Mutating a minibinder against a PadR family regulator

The target, a PadR family transcriptional regulator from Eubacteriales, or possibly one domain of it: MANPKYGRHLPAFILLFLTKGSTYGSALLNRMKEEMPYNFSDGPAVYRALNELEKEEAVIAQWDTSAKGAAKKCYTITDKGMMMLTEFRKELDQLKKNMEYFLSEFDKIEDREENQ

The starting design, an 80-residue minibinder: SLQALLQARQDFIDAGKRLKDAKQDVKDKEAAGKLARSPAAKKESAEELQDAKLNKEQNEFLHREARKEYIEEQEEFARQ

Folding the sequences together gives this model.
């Protein structure tokens, strides 16, 4: 079972990477693995999120047959996808504040234990 | 509708063909990689093979989704 919290934010990262330009699912997955500090997703999760984003019209897809080898499904972010990304930014900002609170309070536990 | 069923069938056939092509692409990249001699050629070949494998993985997913869609449309049509 996928972690619902991570699944909820995977689409946000996908849309963010697509603002840098249209690309294939395989290239997107590679870039996410290379650029993100922690890779919390695998191929199937990324492809499922892309499929759902396409159904929601947050991205559009076209098959690219111009390169040698098998055709690749190329994704482009839409105006709706940009709107969704803006809402994700608000959600992530709120989450960041709660995570900073958690880490700060956790550190206080260690300080108390060390001083005893 | 019959139109939706026929479209789902065609989508499933197309997904199967794309998966077949993606599987062949992996095989072609594996064969090409055995011919790479320099470190730069070996690195480029490995990257192309990994890309083909990821593309195959996506096509496996899309094929399964198209199959599910076709089955759902068959069941819906049978209820008409």
């Amino acid at each position: 079972m996928a972690n619902p919290k991570y699944g909820r934010h995977l689409p946000a990262f996908i849309l963010l990477f697509l603002t840098k330009g249209s690309t294939y699912g395989s290239a997107l997955l590679n870039r996410m693995k290379e650029e993100m500090p922690y890779n919390f997703s695998d191929g199937p999760a990324v492809y499922r999120a892309l499929n759902e984003l396409e159904k929601e019209e947050a991205v559009i897809a076209q098959w690219d047959t111009s390169a040698k080898g098998a055709a690749k499904k190329c994704y482009t972010i839409t105006d709706k996808g940009m709107m969704m990304l803006t809402e994700f930014r608000k959600e992530l900002d709120q989450l960041k504040k709660n995570m900073e609170y958690f880490l700060s309070e956790f550190d206080k536990i260690e300080d108390r234990e060390e001083n005893q | 509708s019959l139109q939706a069923l026929l479209q789902a069938r065609q989508d499933f056939i197309d997904a199967g063909k794309r998966l077949k092509d993606a599987k062949q692409d992996v095989k072609d990249k594996e064969a090409a990689g055995k011919l790479a001699r320099s470190p730069a050629a070996k690195k480029e070949s490995a990257e192309e093979l990994q890309d083909a494998k990821l593309n195959k993985e996506q096509n496996e997913f899309l094929h399964r989704e198209a199959r599910k869609e076709y089955i759902e449309e068959q069941e819906e049509f049978a209820r008409q």

The site combined a helical patch of the target, including S26, L29, Y47, R48 and N51, with strand residues W63, K72, K73 and Y75 and a loop running from G69 to A71. The binder met it mainly through its second helix, while its first helix reached W63 and the loop. All structures and outcomes here came from a prediction model, with no measurements of binding behind them.

Each variant was built on the working design, the best one so far, and compared with it.

The first variant, D51→W + Q58→Y, came out far behind in the prediction, with no reliable placement on the target. Binder D51 had formed a hydrogen bond to target S26 and a salt bridge with K72, while binder Q58 lay against target Y47 and hydrogen-bonded to Y75. Large aromatics may have fitted these polar spots poorly, though the effects of the two mutations could not be separated.

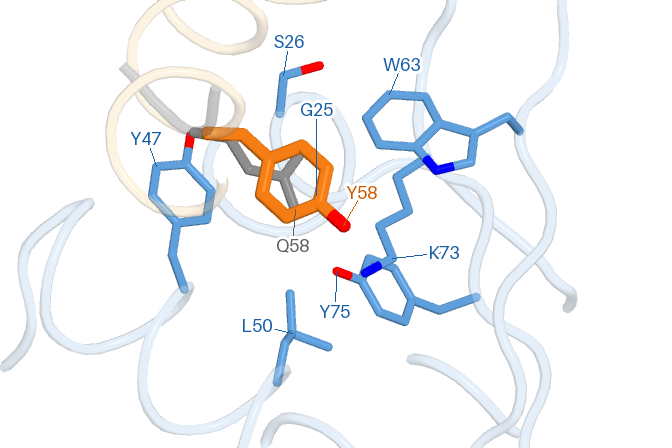
Q58→Y laid onto the earlier design's pose near target Y47, W63 and Y75, with the old side chain gray, the new one orange and target residues blue. Throughout, dashed lines are the polar contacts of just the one model drawn; some don't hold up in repeat predictions, and the text doesn't count them.

R18→D + L54→N was predicted to bind far worse, and its position on the target was uncertain. Binder R18, on the first helix, had rested against target W63. Binder L54, on the second, had touched target S26 and L29 and made a backbone hydrogen bond to Y47. Either change could have been responsible.

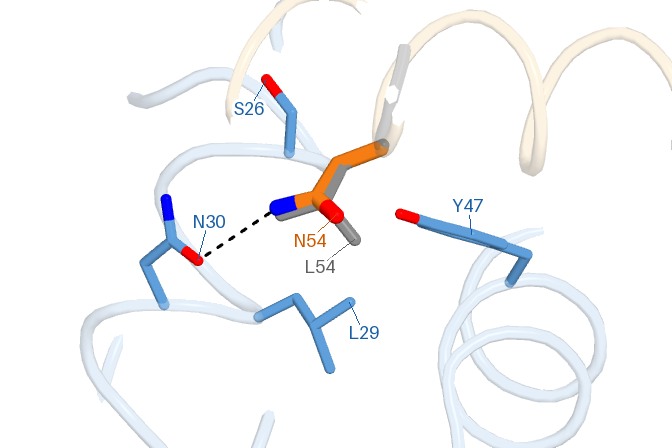
L54→N beside target S26, L29, N30 and Y47.

With A22→F + L54→M, the design fell far behind in the prediction and had no trustworthy binding mode. Methionine kept the hydrophobic character of the binder's leucine, but phenylalanine added a whole ring where binder A22 had only grazed target A70. Crowding at the loop was one possible cause.

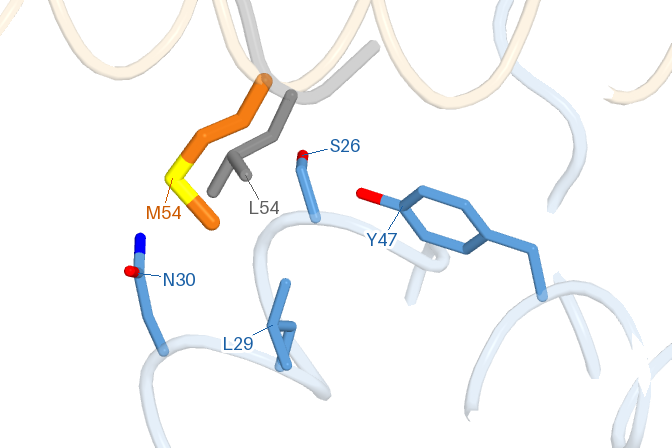
L54→M with target S26, L29, N30 and Y47.

L54→S alone left predicted binding about the same. The serine lost touch with target L29 but kept the contact with S26 and the hydrogen bond to Y47, which came from the backbone and so needed no particular side chain. The leucine had apparently been contributing little that serine could not.

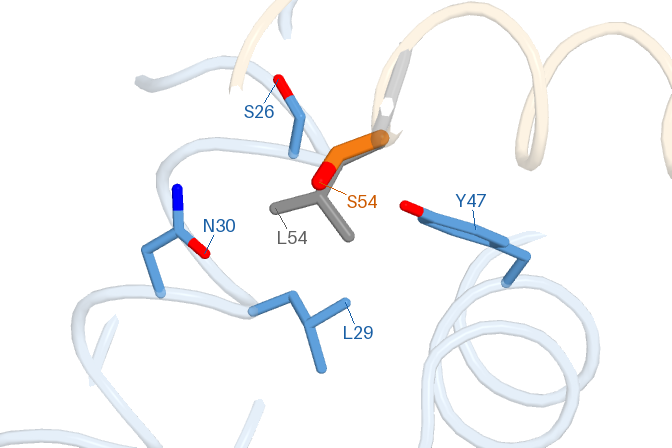
L54→S and the nearby target residues S26, L29 and Y47.

The pair N55→I + L62→Y was predicted to bind much worse, and the model could not dock it with confidence. Binder N55 had hydrogen-bonded to the backbone of target A71, which an isoleucine side chain cannot do. Binder L62 had sat against target W63, where tyrosine would need more room. Both explanations were plausible.

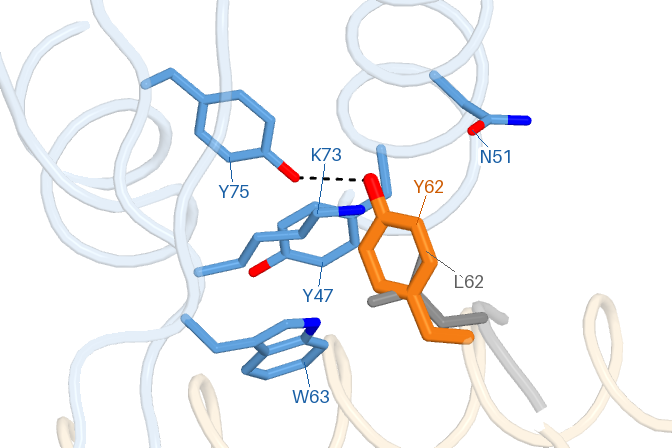
L62→Y among target Y47, N51, W63, K73 and Y75.

On its own, R18→D came out far behind in the prediction, again without a dependable complex. Arginine can lay its long chain and flat, positive tip against a tryptophan such as target W63, whereas aspartate is short and negative. This mutation was enough to account for the earlier result with L54→N, leaving the effect of that asparagine unknown.

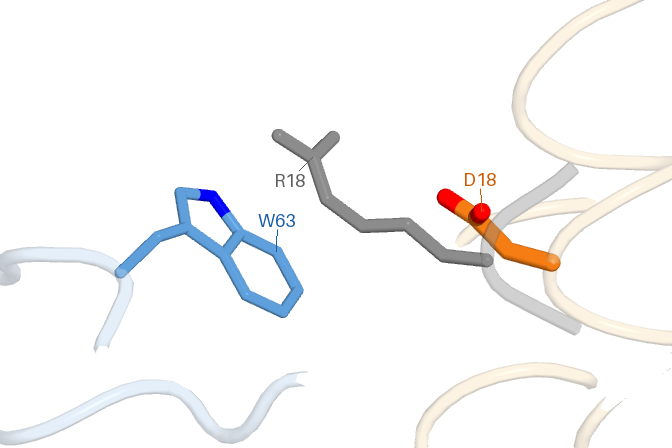
R18→D next to target W63.

D21→E made no real difference to predicted binding. On the binder's first helix, both aspartate and glutamate merely brushed target A70, so the extra carbon preserved the charge and found no new partner.

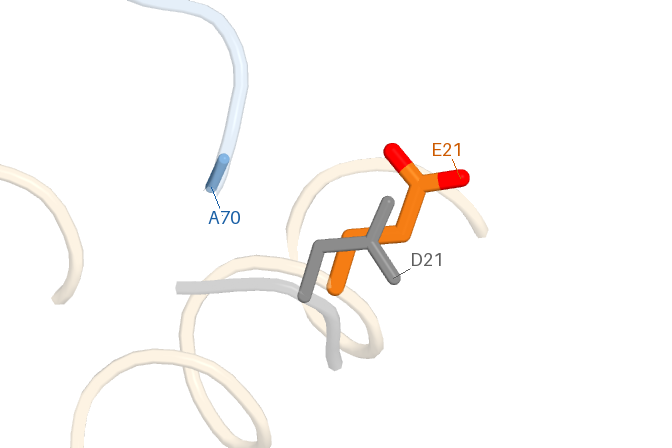
D21→E near target A70.

For R18→Y + A22→L, the model predicted far worse binding and offered no convincing arrangement of the two chains. The variant removed the binder's arginine from target W63 and enlarged the side chain facing target A70. Aromatic rings can stack, but any such benefit from tyrosine was not evident in this combination.

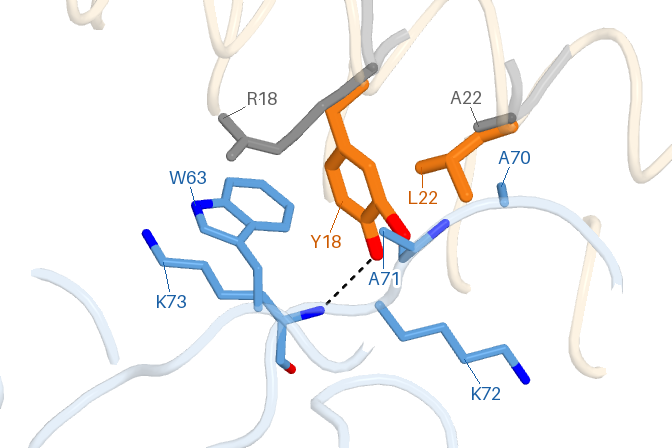
R18→Y + A22→L with target W63 and A70 through K73.

A22→V came out roughly level in the prediction. Valine turned the binder's glancing touch on target A70 into real packing. There was evidently room for a small branched side chain, but the added contact brought no clear gain, and alanine stayed.

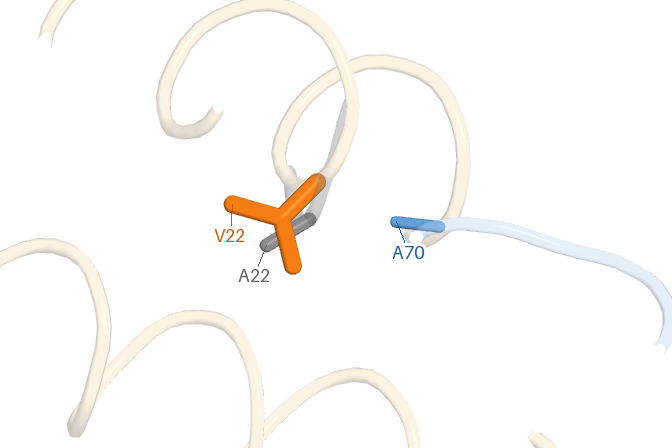
A22→V beside target A70.

R18→N was predicted to bind worse. The binder's asparagine still lay against target W63, so simply touching the ring was not enough. Together with the larger loss for aspartate, this suggested that arginine's reach and positive charge mattered, and that a negative charge was particularly unwelcome.

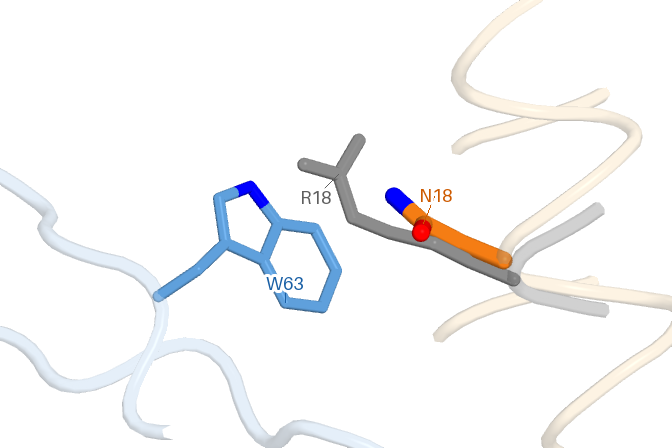
R18→N and target W63.

E57→I + F61→T came out behind in the prediction. Isoleucine kept binder E57's contact with target Y47 and added P44. Binder F61 had spanned target Y47, R48 and N51, but threonine reached only Y47 and R48, and binder L62 now touched N51. Losing the broad aromatic surface may have outweighed the new contacts, although neither mutation was tried alone.

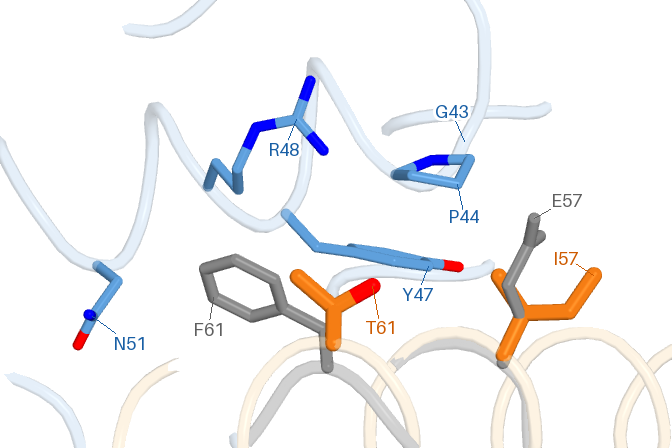
E57→I + F61→T with target P44, Y47, R48 and N51.

The single mutation E65→R was predicted to bind worse. Binder E65 had scarcely reached target N51, while arginine packed against it, so the contacts did not explain the loss. Charge offered a possible reason, since this part of the target carries the positive R48, K55 and K73.

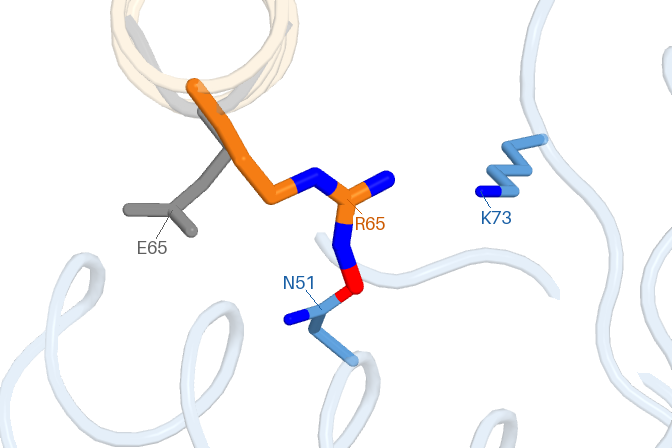
E65→R near target N51 and K73.

A22→F + E57→L landed far behind in the prediction, with no credible placement. It put a ring beside target A70 and took a negative charge off the binder beside target Y47. Both variants containing F22 had now fared very poorly, which made the ring a suspect, but each had carried a second mutation.

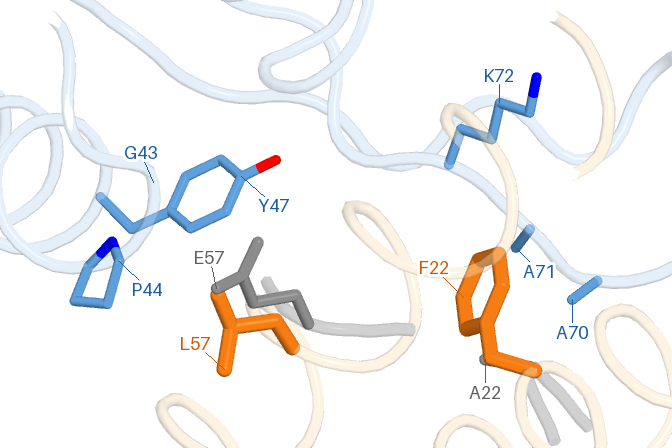
A22→F + E57→L with target P44, Y47, A70 and K72.

Predicted binding was far worse for R18→G + D21→P, whose complex could not be modelled reliably. Glycine left no side chain to cover target W63, and proline replaced an aspartate at the fringe of target A70. Both residues tend to destabilize helices, so the binder's first helix may also have suffered.

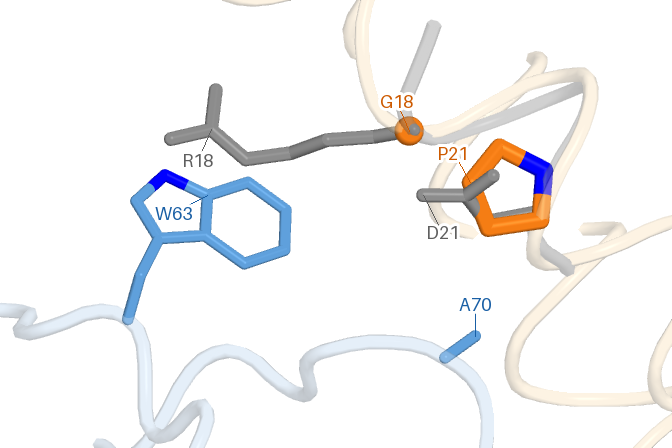
R18→G + D21→P beside target W63 and A70.

Q58→E came out ahead in the prediction. Like the glutamine, the binder's glutamate lay against target Y47 and hydrogen-bonded to Y75. With shape and contacts preserved, charge was the likely difference: a carboxylate is a strong acceptor for a tyrosine hydroxyl, and the positive target K73 was nearby. This variant became the working design.

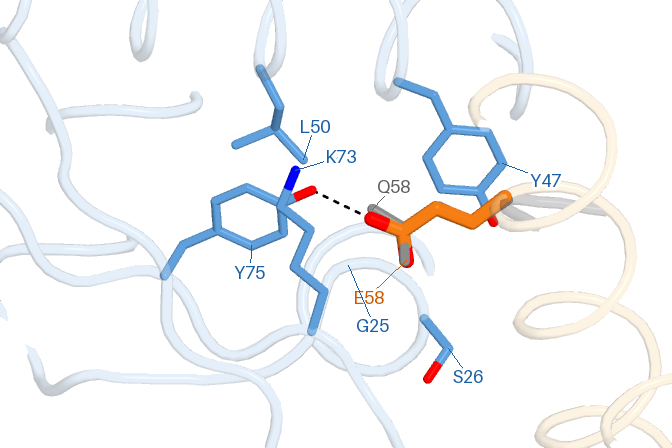
Q58→E among target S26, Y47, K73 and Y75.

Added on top of E58, Q50→N + L54→F was predicted to bind better. Binder position 50 had no lasting contact with the target before or after. F54 kept the leucine's packing on target S26 and L29 and spread across G25, G43, V46 and Y47, though the backbone hydrogen bond was no longer seen. Binder R64 also came close to target R48, a potentially repulsive pairing.

Since serine had matched leucine here, the leucine may have underfilled a patch that a ring could cover. That made F54 the likelier source of the gain, but it was never separated from N50. Both were carried into the working design.

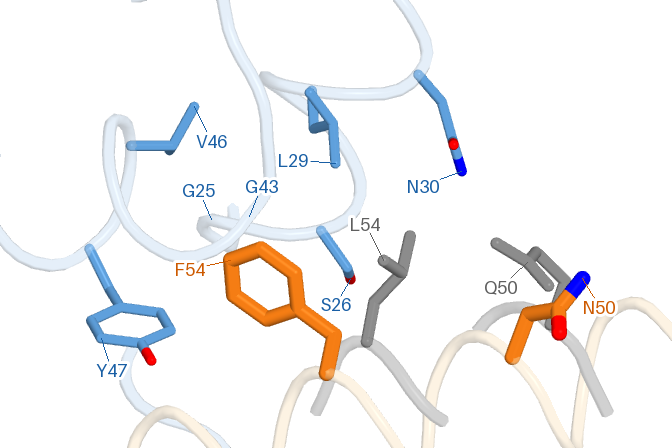
Q50→N + L54→F with target G25, S26, L29, G43, V46 and Y47.

D25→A + L62→W came out far behind the working design in the prediction. Binder D25 had rested on target G69 and A70, and alanine barely reached A70. Tryptophan kept L62's contact with target W63, added N51, K73 and Y75, and hydrogen-bonded to Y75. Elsewhere, binder F54 lost target G43, binder R64 moved away from target R48, and a salt bridge that the working design had between binder E65 and target K55 disappeared. The bulky ring may have shifted the helix, or the lost grip on the loop may have been to blame.

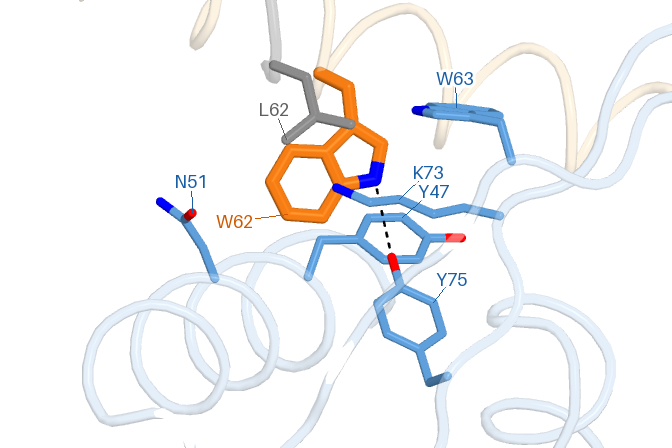
L62→W among target Y47, N51, W63, K73 and Y75.

The best design overall therefore carried Q50→N + L54→F + Q58→E. It was predicted to bind far better than the start, and its interface was modelled with confidence.

Its sequence: SLQALLQARQDFIDAGKRLKDAKQDVKDKEAAGKLARSPAAKKESAEELNDAKFNKEENEFLHREARKEYIEEQEEFARQ

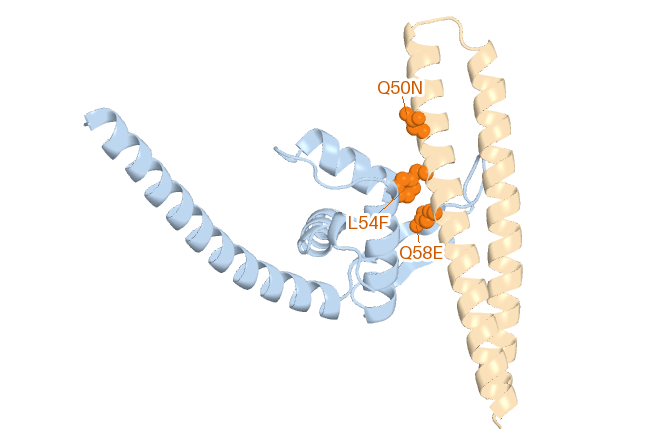
The whole final complex, with the target pale blue, the binder pale orange and the side chains that differ from the start as orange spheres.

For this target, the predictions favored a second helix with glutamate at binder position 58, hydrogen-bonded to target Y75, and probably phenylalanine at 54, covering the patch around target L29, V46 and Y47. On the first helix they favored arginine at 18 against target W63, and an acid also did better than arginine at binder position 65, near target K55.

The rest of the modelled interface had support only from paired mutations. It used binder D51 for target S26 and K72, binder N55 and D25 for the target's loop, binder E57 and F61 along target Y47, and binder L62 against target W63. Small changes at binder positions 21 and 22 were tolerated without benefit.

The predictions argued most directly against short polar or acidic residues at binder position 18 and against arginine at 65. More tentatively, they disfavored bulky side chains at 22, 51, 58 and 62, a small one at 61, and helix breakers in the first helix. Extra contacts alone were a poor guide, since several variants gained them and still came out level or behind.